# Problems on a Nanobody Interface: The PsbP C-terminal Domain-Containing Protein

## The target and its site

The target is the PsbP C-terminal domain-containing protein from Cytophagales; the chain used here may be only one domain of it.

Target sequence: MIKIGLLIFLFFNINEEGHKLVKTKITNNITVSIPKELMAMTPEDIALRHPSVRKPIAAFTDPDRVIDFSIKTSATQWPDANIEMSQQFFKAGIYNLYDRVEMIEEGIREIHHKKYIYFEFDSRINGDRRAIGDQEAIVKYSYVLYLVEKNRTLVITFTCPDQMKSEWQETARAVMNSLKIK

The binder is a nanobody, numbered sequentially along its chain.

Starting binder sequence: EVQLVESGGGLVQPGGSLRLSCAASGRTSGIVAMAWFRQAPGQEREFVAGINLKGGTTLYADSVRGRFTNSRDNSKNTLYLQMNSLRAEDTAVYYCAALVGDRGFGPDPGDFDMYWGQGTLVTVSS

The site on the target has three parts. A helix offers a greasy face: F89, F90, G93, I94 and L97. A neighboring loop, S74 to A81, adds W78 and several polar groups. Strands and a nearby helix supply charge, mostly basic (R49, K72, K140), with acidic D68 and D99 among them. The starting nanobody covers this site mainly with its long CDR3, helped by CDR1, CDR2 and a few framework residues.

Every structure and every verdict below is computed: a structure prediction model's confidence in the interface stands in for binding, and nothing was tested in the lab. Each mutant is compared with the best design so far.

## CDR3 across the helix and strands

Does L99V strengthen or weaken the complex with the target?

Prediction: it weakens it, by a large margin, so the starting design stays the best so far. In CDR3, L99 rests against the target's F89. With V99 the model finds no pose it trusts, so there are no new contacts to read. Valine is the smaller side chain, and a poorer fill against the aromatic ring is a likely reason.

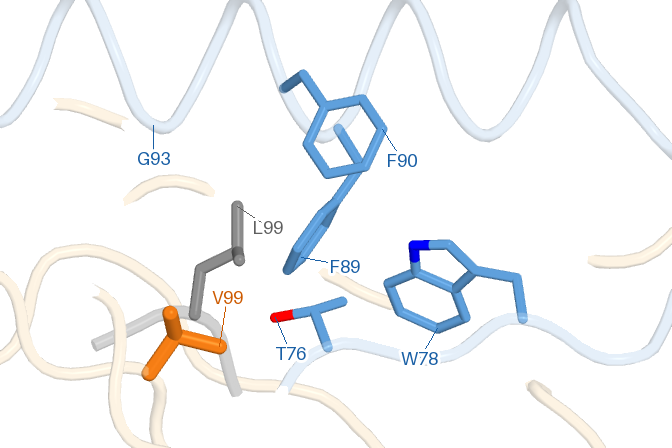
Close-up of L99V near target residues W78, F89 and F90, with the old side chain gray, the new one orange and the target blue. Throughout, dashed lines are the polar contacts of just the one model drawn; only those that persist from model to model count as bonds in the text.

What is the expected affinity change for the D108S variant?

Prediction: a clear decrease; the substitution is not kept. D108, in CDR3, forms a salt bridge with the target's K72. S108 forms a hydrogen bond to T157 instead, while N52 and K54 of CDR2 lose hydrogen bonds to N96 and Y98. Serine carries no charge, so it probably cannot replace an acid beside a basic residue.

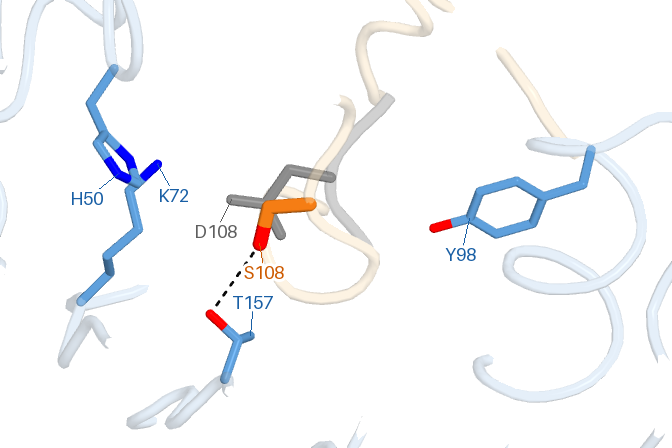
Close-up of D108S with target residues K72, Y98 and T157.

Would the P107G variant outcompete the starting design for the target?

Prediction: yes, plausibly it would, by a clear margin, and it becomes the best design so far. P107 packs against the target's L97, Y98 and I125. G107 gives that up for a backbone hydrogen bond to Y98. Nearby, R103 now reaches Y98 and I125, and F105 reaches L48, although D108 loses K72 and D113 loses the target's R54. Glycine is small and flexible, which may let the loop settle more closely.

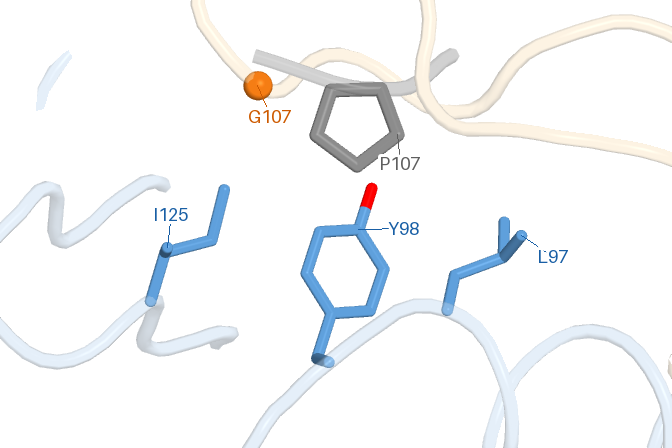
Close-up of P107G with target residues L97, Y98 and I125.

## CDR1 and the end of CDR3

Does A33V/P109M/F112I/D113E strengthen or weaken the complex with the target?

Prediction: it strengthens it, by a large margin, and all four substitutions are carried forward. In CDR1, V33 stays on F89, as A33 was. In CDR3, M109 swaps a contact with S142 for I94, L97, V144 and T157. I112 keeps the helix contacts of F112 (F90, G93, I94, L97) but not its backbone hydrogen bonds to S74 and T76. E113 adds a salt bridge with the target's R54 and more hydrogen bonds along S74 to T76. Some CDR1 and CDR2 hydrogen bonds to N96 disappear. The added greasy and charged contacts probably help, but no single substitution can be credited.

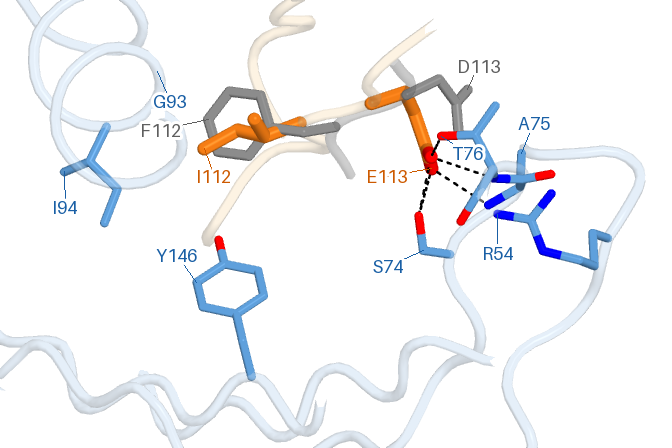
Close-up of F112I and D113E with target residues R54, S74, T76 and I94.

What is the expected affinity change for the G107S/I112L variant?

Prediction: a large decrease; the best design so far stands. L112 touches the same four helix residues as I112. S107 gains hydrogen bonds to R49, V66 and T159, where G107 made only slight contact. Meanwhile D108 loses its salt bridge with K140 and M109 leaves I94. The lost charge pair may matter, but these contacts do not explain so large a drop.

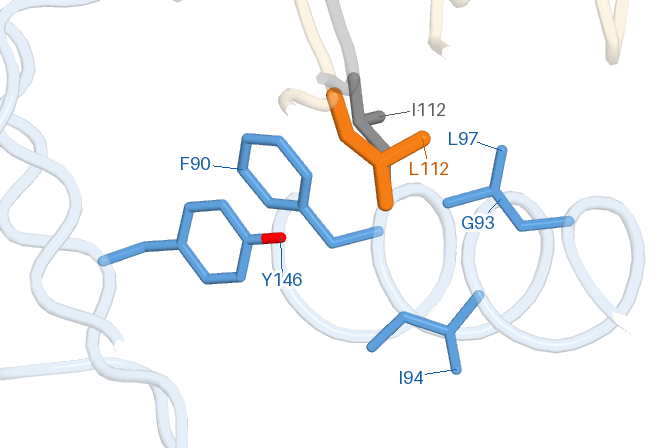
Close-up of I112L with target residues F90, G93, I94 and L97.

## The turn of CDR3

Would the G101R/G107F variant outcompete the best design so far?

Prediction: no, plausibly it would lose, and heavily, so neither substitution is kept. R101 packs on L97, and F107 packs on the target's R49 with a backbone hydrogen bond to K140. Yet R103 no longer packs on L97, and framework R45 loses its backbone bond to D80. Two bulky side chains replacing glycines may push the loop out of place.

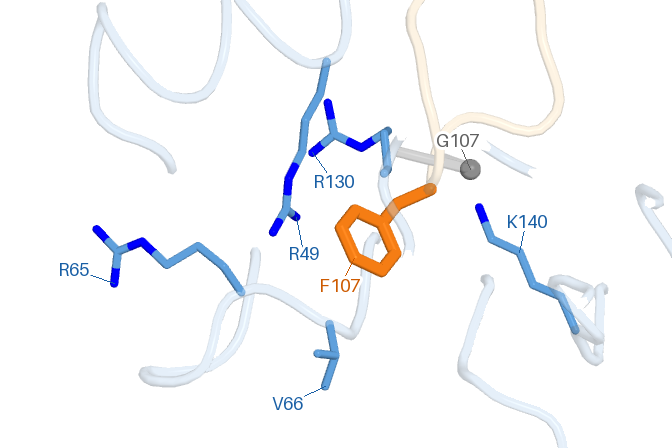
Close-up of G107F with target residues R49, V66 and K140, the old binder laid onto the new pose.

Does L99Y/D102N strengthen or weaken the complex with the target?

Prediction: it weakens it, by a large margin, and the best design so far is unchanged. Y99 keeps F89 and adds T76 and W78, while N102, like D102, only grazes L97. Elsewhere I112 loses F90, and framework Q39 and R45 lose D80. Tyrosine is larger than leucine, so crowding at position 99 is one possible reason, though D102N changed with it.

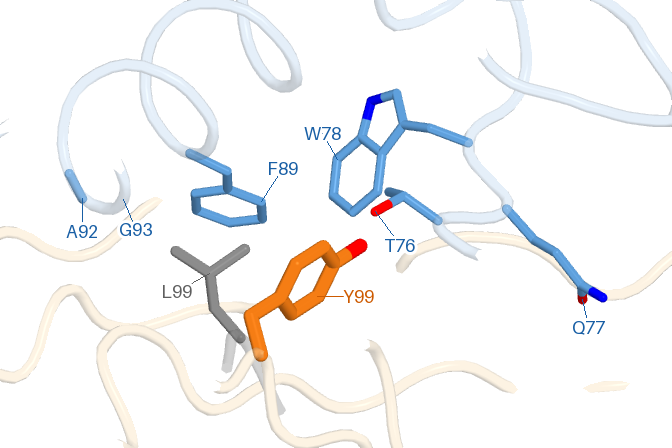
Close-up of L99Y with target residues T76, W78 and F89.

What is the expected affinity change for the D108S/Y115F variant?

Prediction: a clear decrease, and both substitutions are dropped. In the best design so far, D108 bridges R49 and K140 despite lying near the like-charged D68. S108 keeps only a backbone hydrogen bond to Y98 and packing on T159. F115 moves from T76 to A75, and E113 loses some of its hold on S74 and T76. Losing the acid between two basic residues is the likeliest cost.

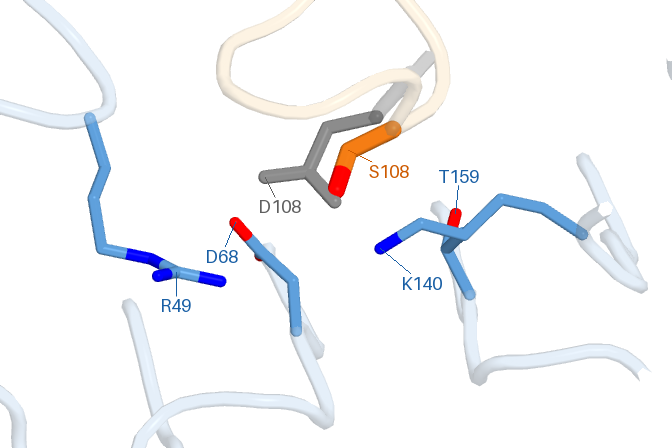
Close-up of D108S with target residues R49, D68, K140 and T159.

Would the R103V/G107L/I112S/M114Y variant outcompete the best design so far?

Prediction: no, plausibly it would lose by a wide margin, and it is set aside. The model gives no trustworthy pose, so only the old contacts can be read. R103 pairs with D99 and packs on L97, I112 covers the helix, and M114 packs on W78 and F89. Valine cannot make the charge pair and serine is a poor greasy contact, which may contribute; the four changes cannot be separated.

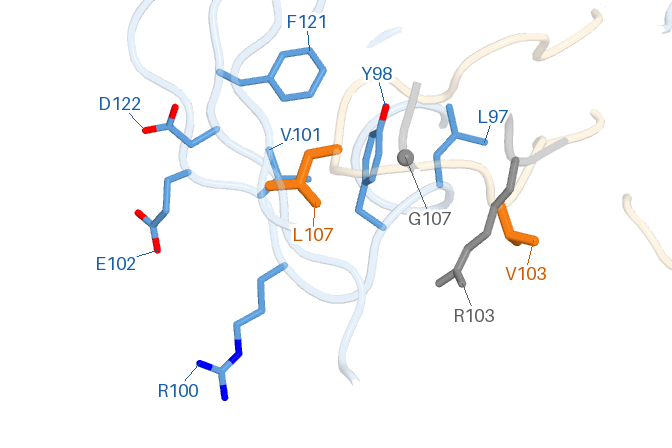
Close-up of R103V and G107L with target residues L97, Y98 and F121, the variant laid onto the earlier design's pose.

Does F105P/M109P/E113D/M114F strengthen or weaken the complex with the target?

Prediction: it weakens it, by a large margin; the best design so far remains. P105 keeps R49 but trades L48 for P51. P109 loses I94 and T157, gaining a backbone hydrogen bond to Y146. D113 keeps its salt bridge with the target's R54 but loses its hydrogen bonds to T76. F114 gains T76 and loses F89. The shorter side chains at 105, 109 and 113 probably reach less of the target.

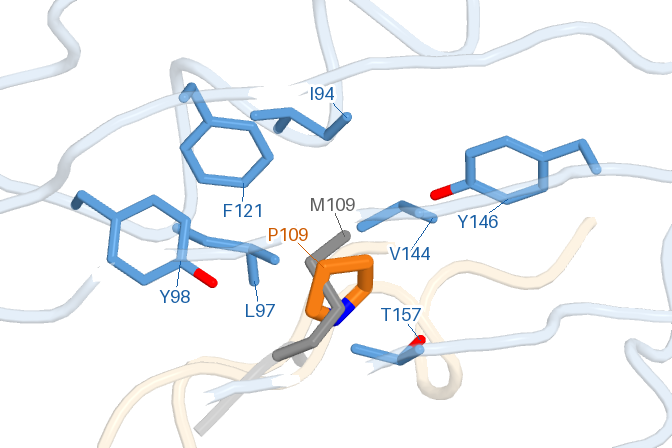
Close-up of M109P with target residues I94, L97, V144 and T157.

What is the expected affinity change for the D102G/F105M/G106M/G110M variant?

Prediction: a large decrease, and nothing is carried forward. M105 barely meets L48 and loses R49. M106 packs on L48 and keeps the backbone hydrogen bond to K140, while M110 finds P51. G102 changes little directly. R103, itself unaltered, loses both L97 and its salt bridge with D99, a plausible part of the cost.

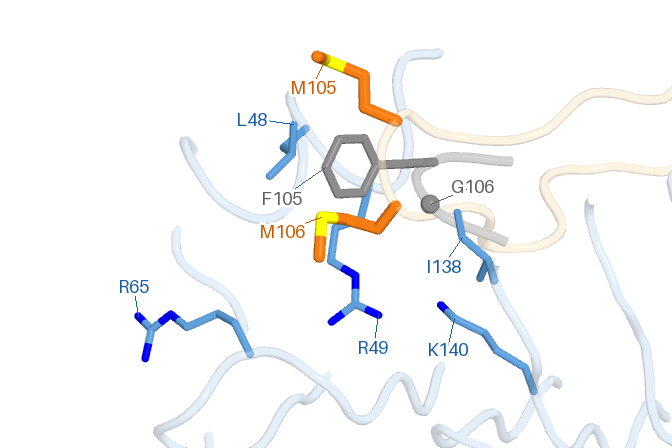
Close-up of F105M and G106M with target residues L48, R49 and K140.

## CDR1 and CDR3 together

Would the V32T/L99D/G101D/D108G variant outcompete the best design so far?

Prediction: no, plausibly it would lose, and by a lot; the best design so far holds. No reliable pose emerges. Before the change, V32 packs on N96, L99 sits on F89, and D108 bridges R49 and K140. An acid at 99 would place charge against a greasy ring, a likely problem, though the bundle hides each share.

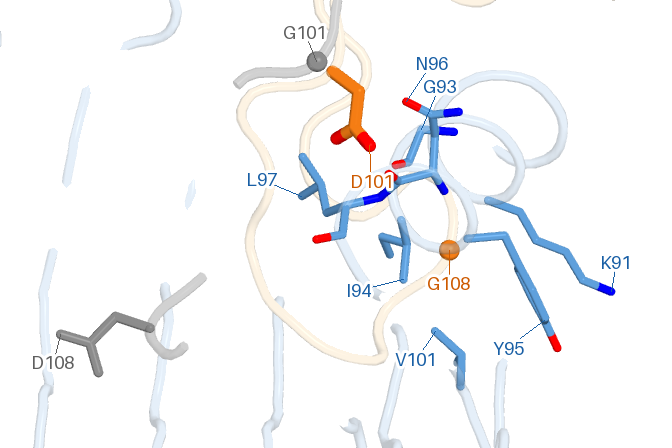
Close-up of G101D and D108G with target residues G93, N96 and L97, the variant laid onto the earlier design's pose.

Does V32L/R103N/D108K/D111Q strengthen or weaken the complex with the target?

Prediction: it weakens it, by a large margin, and is not adopted. The binder shifts on the target. L32 gains G93 and L97, and N103 keeps its hydrogen bond to the backbone of L97 but loses the salt bridge with D99. K108 moves to P51, and Q111 keeps contact with K72 without a salt bridge. Lysine at 108 would probably be repelled by the basic residues that D108 attracts.

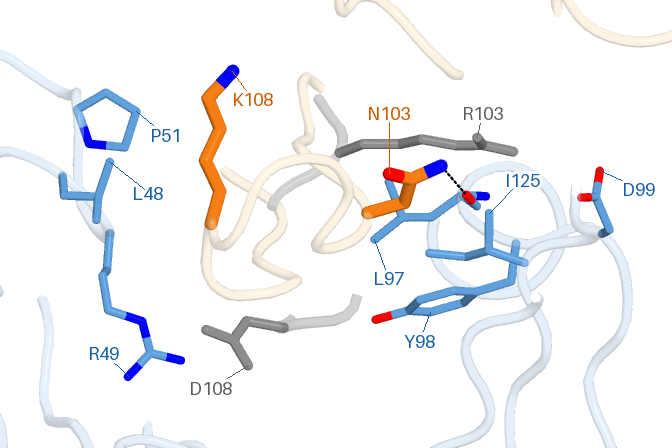
Close-up of R103N and D108K with target residues R49, P51, L97 and D99.

What is the expected affinity change for the R103V/M109V/G110L/I112T variant?

Prediction: a large decrease, leaving the best design so far in place. V103 packs on L97, Y98 and I125 but has no charge for D99. V109 loses its greasy contacts and only brushes K72. L110 packs on L97, while T112 loses its hold on the helix. Less greasy cover from 109 and 112 is a reasonable explanation.

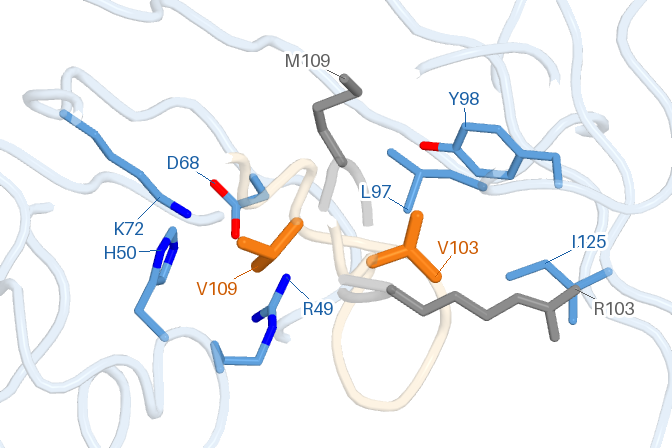
Close-up of R103V and M109V with target residues K72, L97, Y98 and I125.

## CDR2 and CDR3

Would the G55T/D102E variant outcompete the best design so far?

Prediction: yes, plausibly it would, by a clear margin, and it becomes the best design so far. T55, in CDR2, has no lasting contact with the target, just like G55. E102 still only skims L97 and keeps the negative charge. Framework residues shift slightly: F37 moves from M85 to P79, and E44 packs on A81 but sits near the like-charged D80. These contacts do not explain the gain.

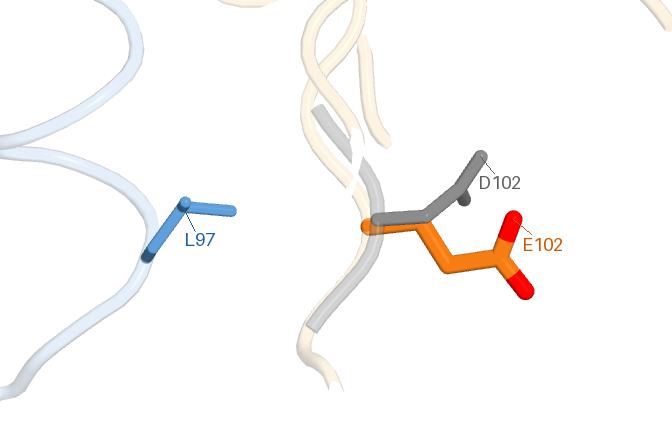
Close-up of D102E with target residue L97.

Does F105Y/G110L/D111S/I112S strengthen or weaken the complex with the target?

Prediction: it weakens it, by a large margin, and the best design so far is kept. Y105 loses R49 and nearly all of L48. L110 gains H50, P51 and a backbone hydrogen bond to K72, but S111 loses the salt bridge with K72. S112 gives up W78, F90, G93, I94 and L97. Small, polar serine is probably a poor substitute for isoleucine on this greasy face.

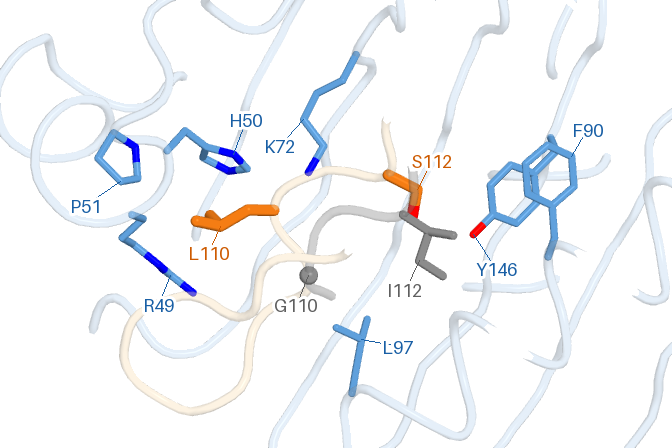
Close-up of G110L and I112S with target residues P51, K72, F90 and L97.

## The whole interface

The overall best is the design carrying A33V, G55T, D102E, P107G, P109M, F112I and D113E, predicted to be far stronger than the start.

Final binder sequence: EVQLVESGGGLVQPGGSLRLSCAASGRTSGIVVMAWFRQAPGQEREFVAGINLKTGTTLYADSVRGRFTNSRDNSKNTLYLQMNSLRAEDTAVYYCAALVGERGFGGDMGDIEMYWGQGTLVTVSS

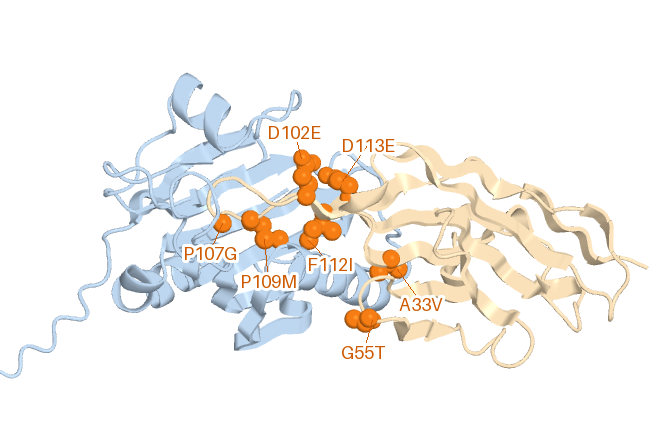
The whole final complex, target pale blue and binder pale orange, with side chains that differ from the start as orange spheres.

## What this target wants from a binder

The predictions favor a CDR3 that lays greasy side chains on the helix and holds acids toward the basic residues around it. Position 99 favors leucine: valine alone is much worse, and tyrosine and aspartate fail in company. Position 112 favors isoleucine, with leucine, serine and threonine appearing only in weaker mutants. Methionine at 109 belongs to the same greasy cover, though its own share is untested.

For charge, D108 has the firmest support. Serine is worse there alone, and serine, glycine and lysine all sit in weaker combinations. D111 facing K72, E113 facing the target's R54 and R103 facing D99 follow the same logic, with less certainty because their changes came in groups.

Glycine at 107 beats proline directly, and serine, phenylalanine and leucine there accompany large losses. Keeping 110 as glycine and 105 as phenylalanine also looks prudent, on bundled evidence only. The benefit of G55T/D102E remains unexplained. What the predictions advise against is removing the acid at 108, resizing L99, putting polar groups at 112, or filling the glycine at 107.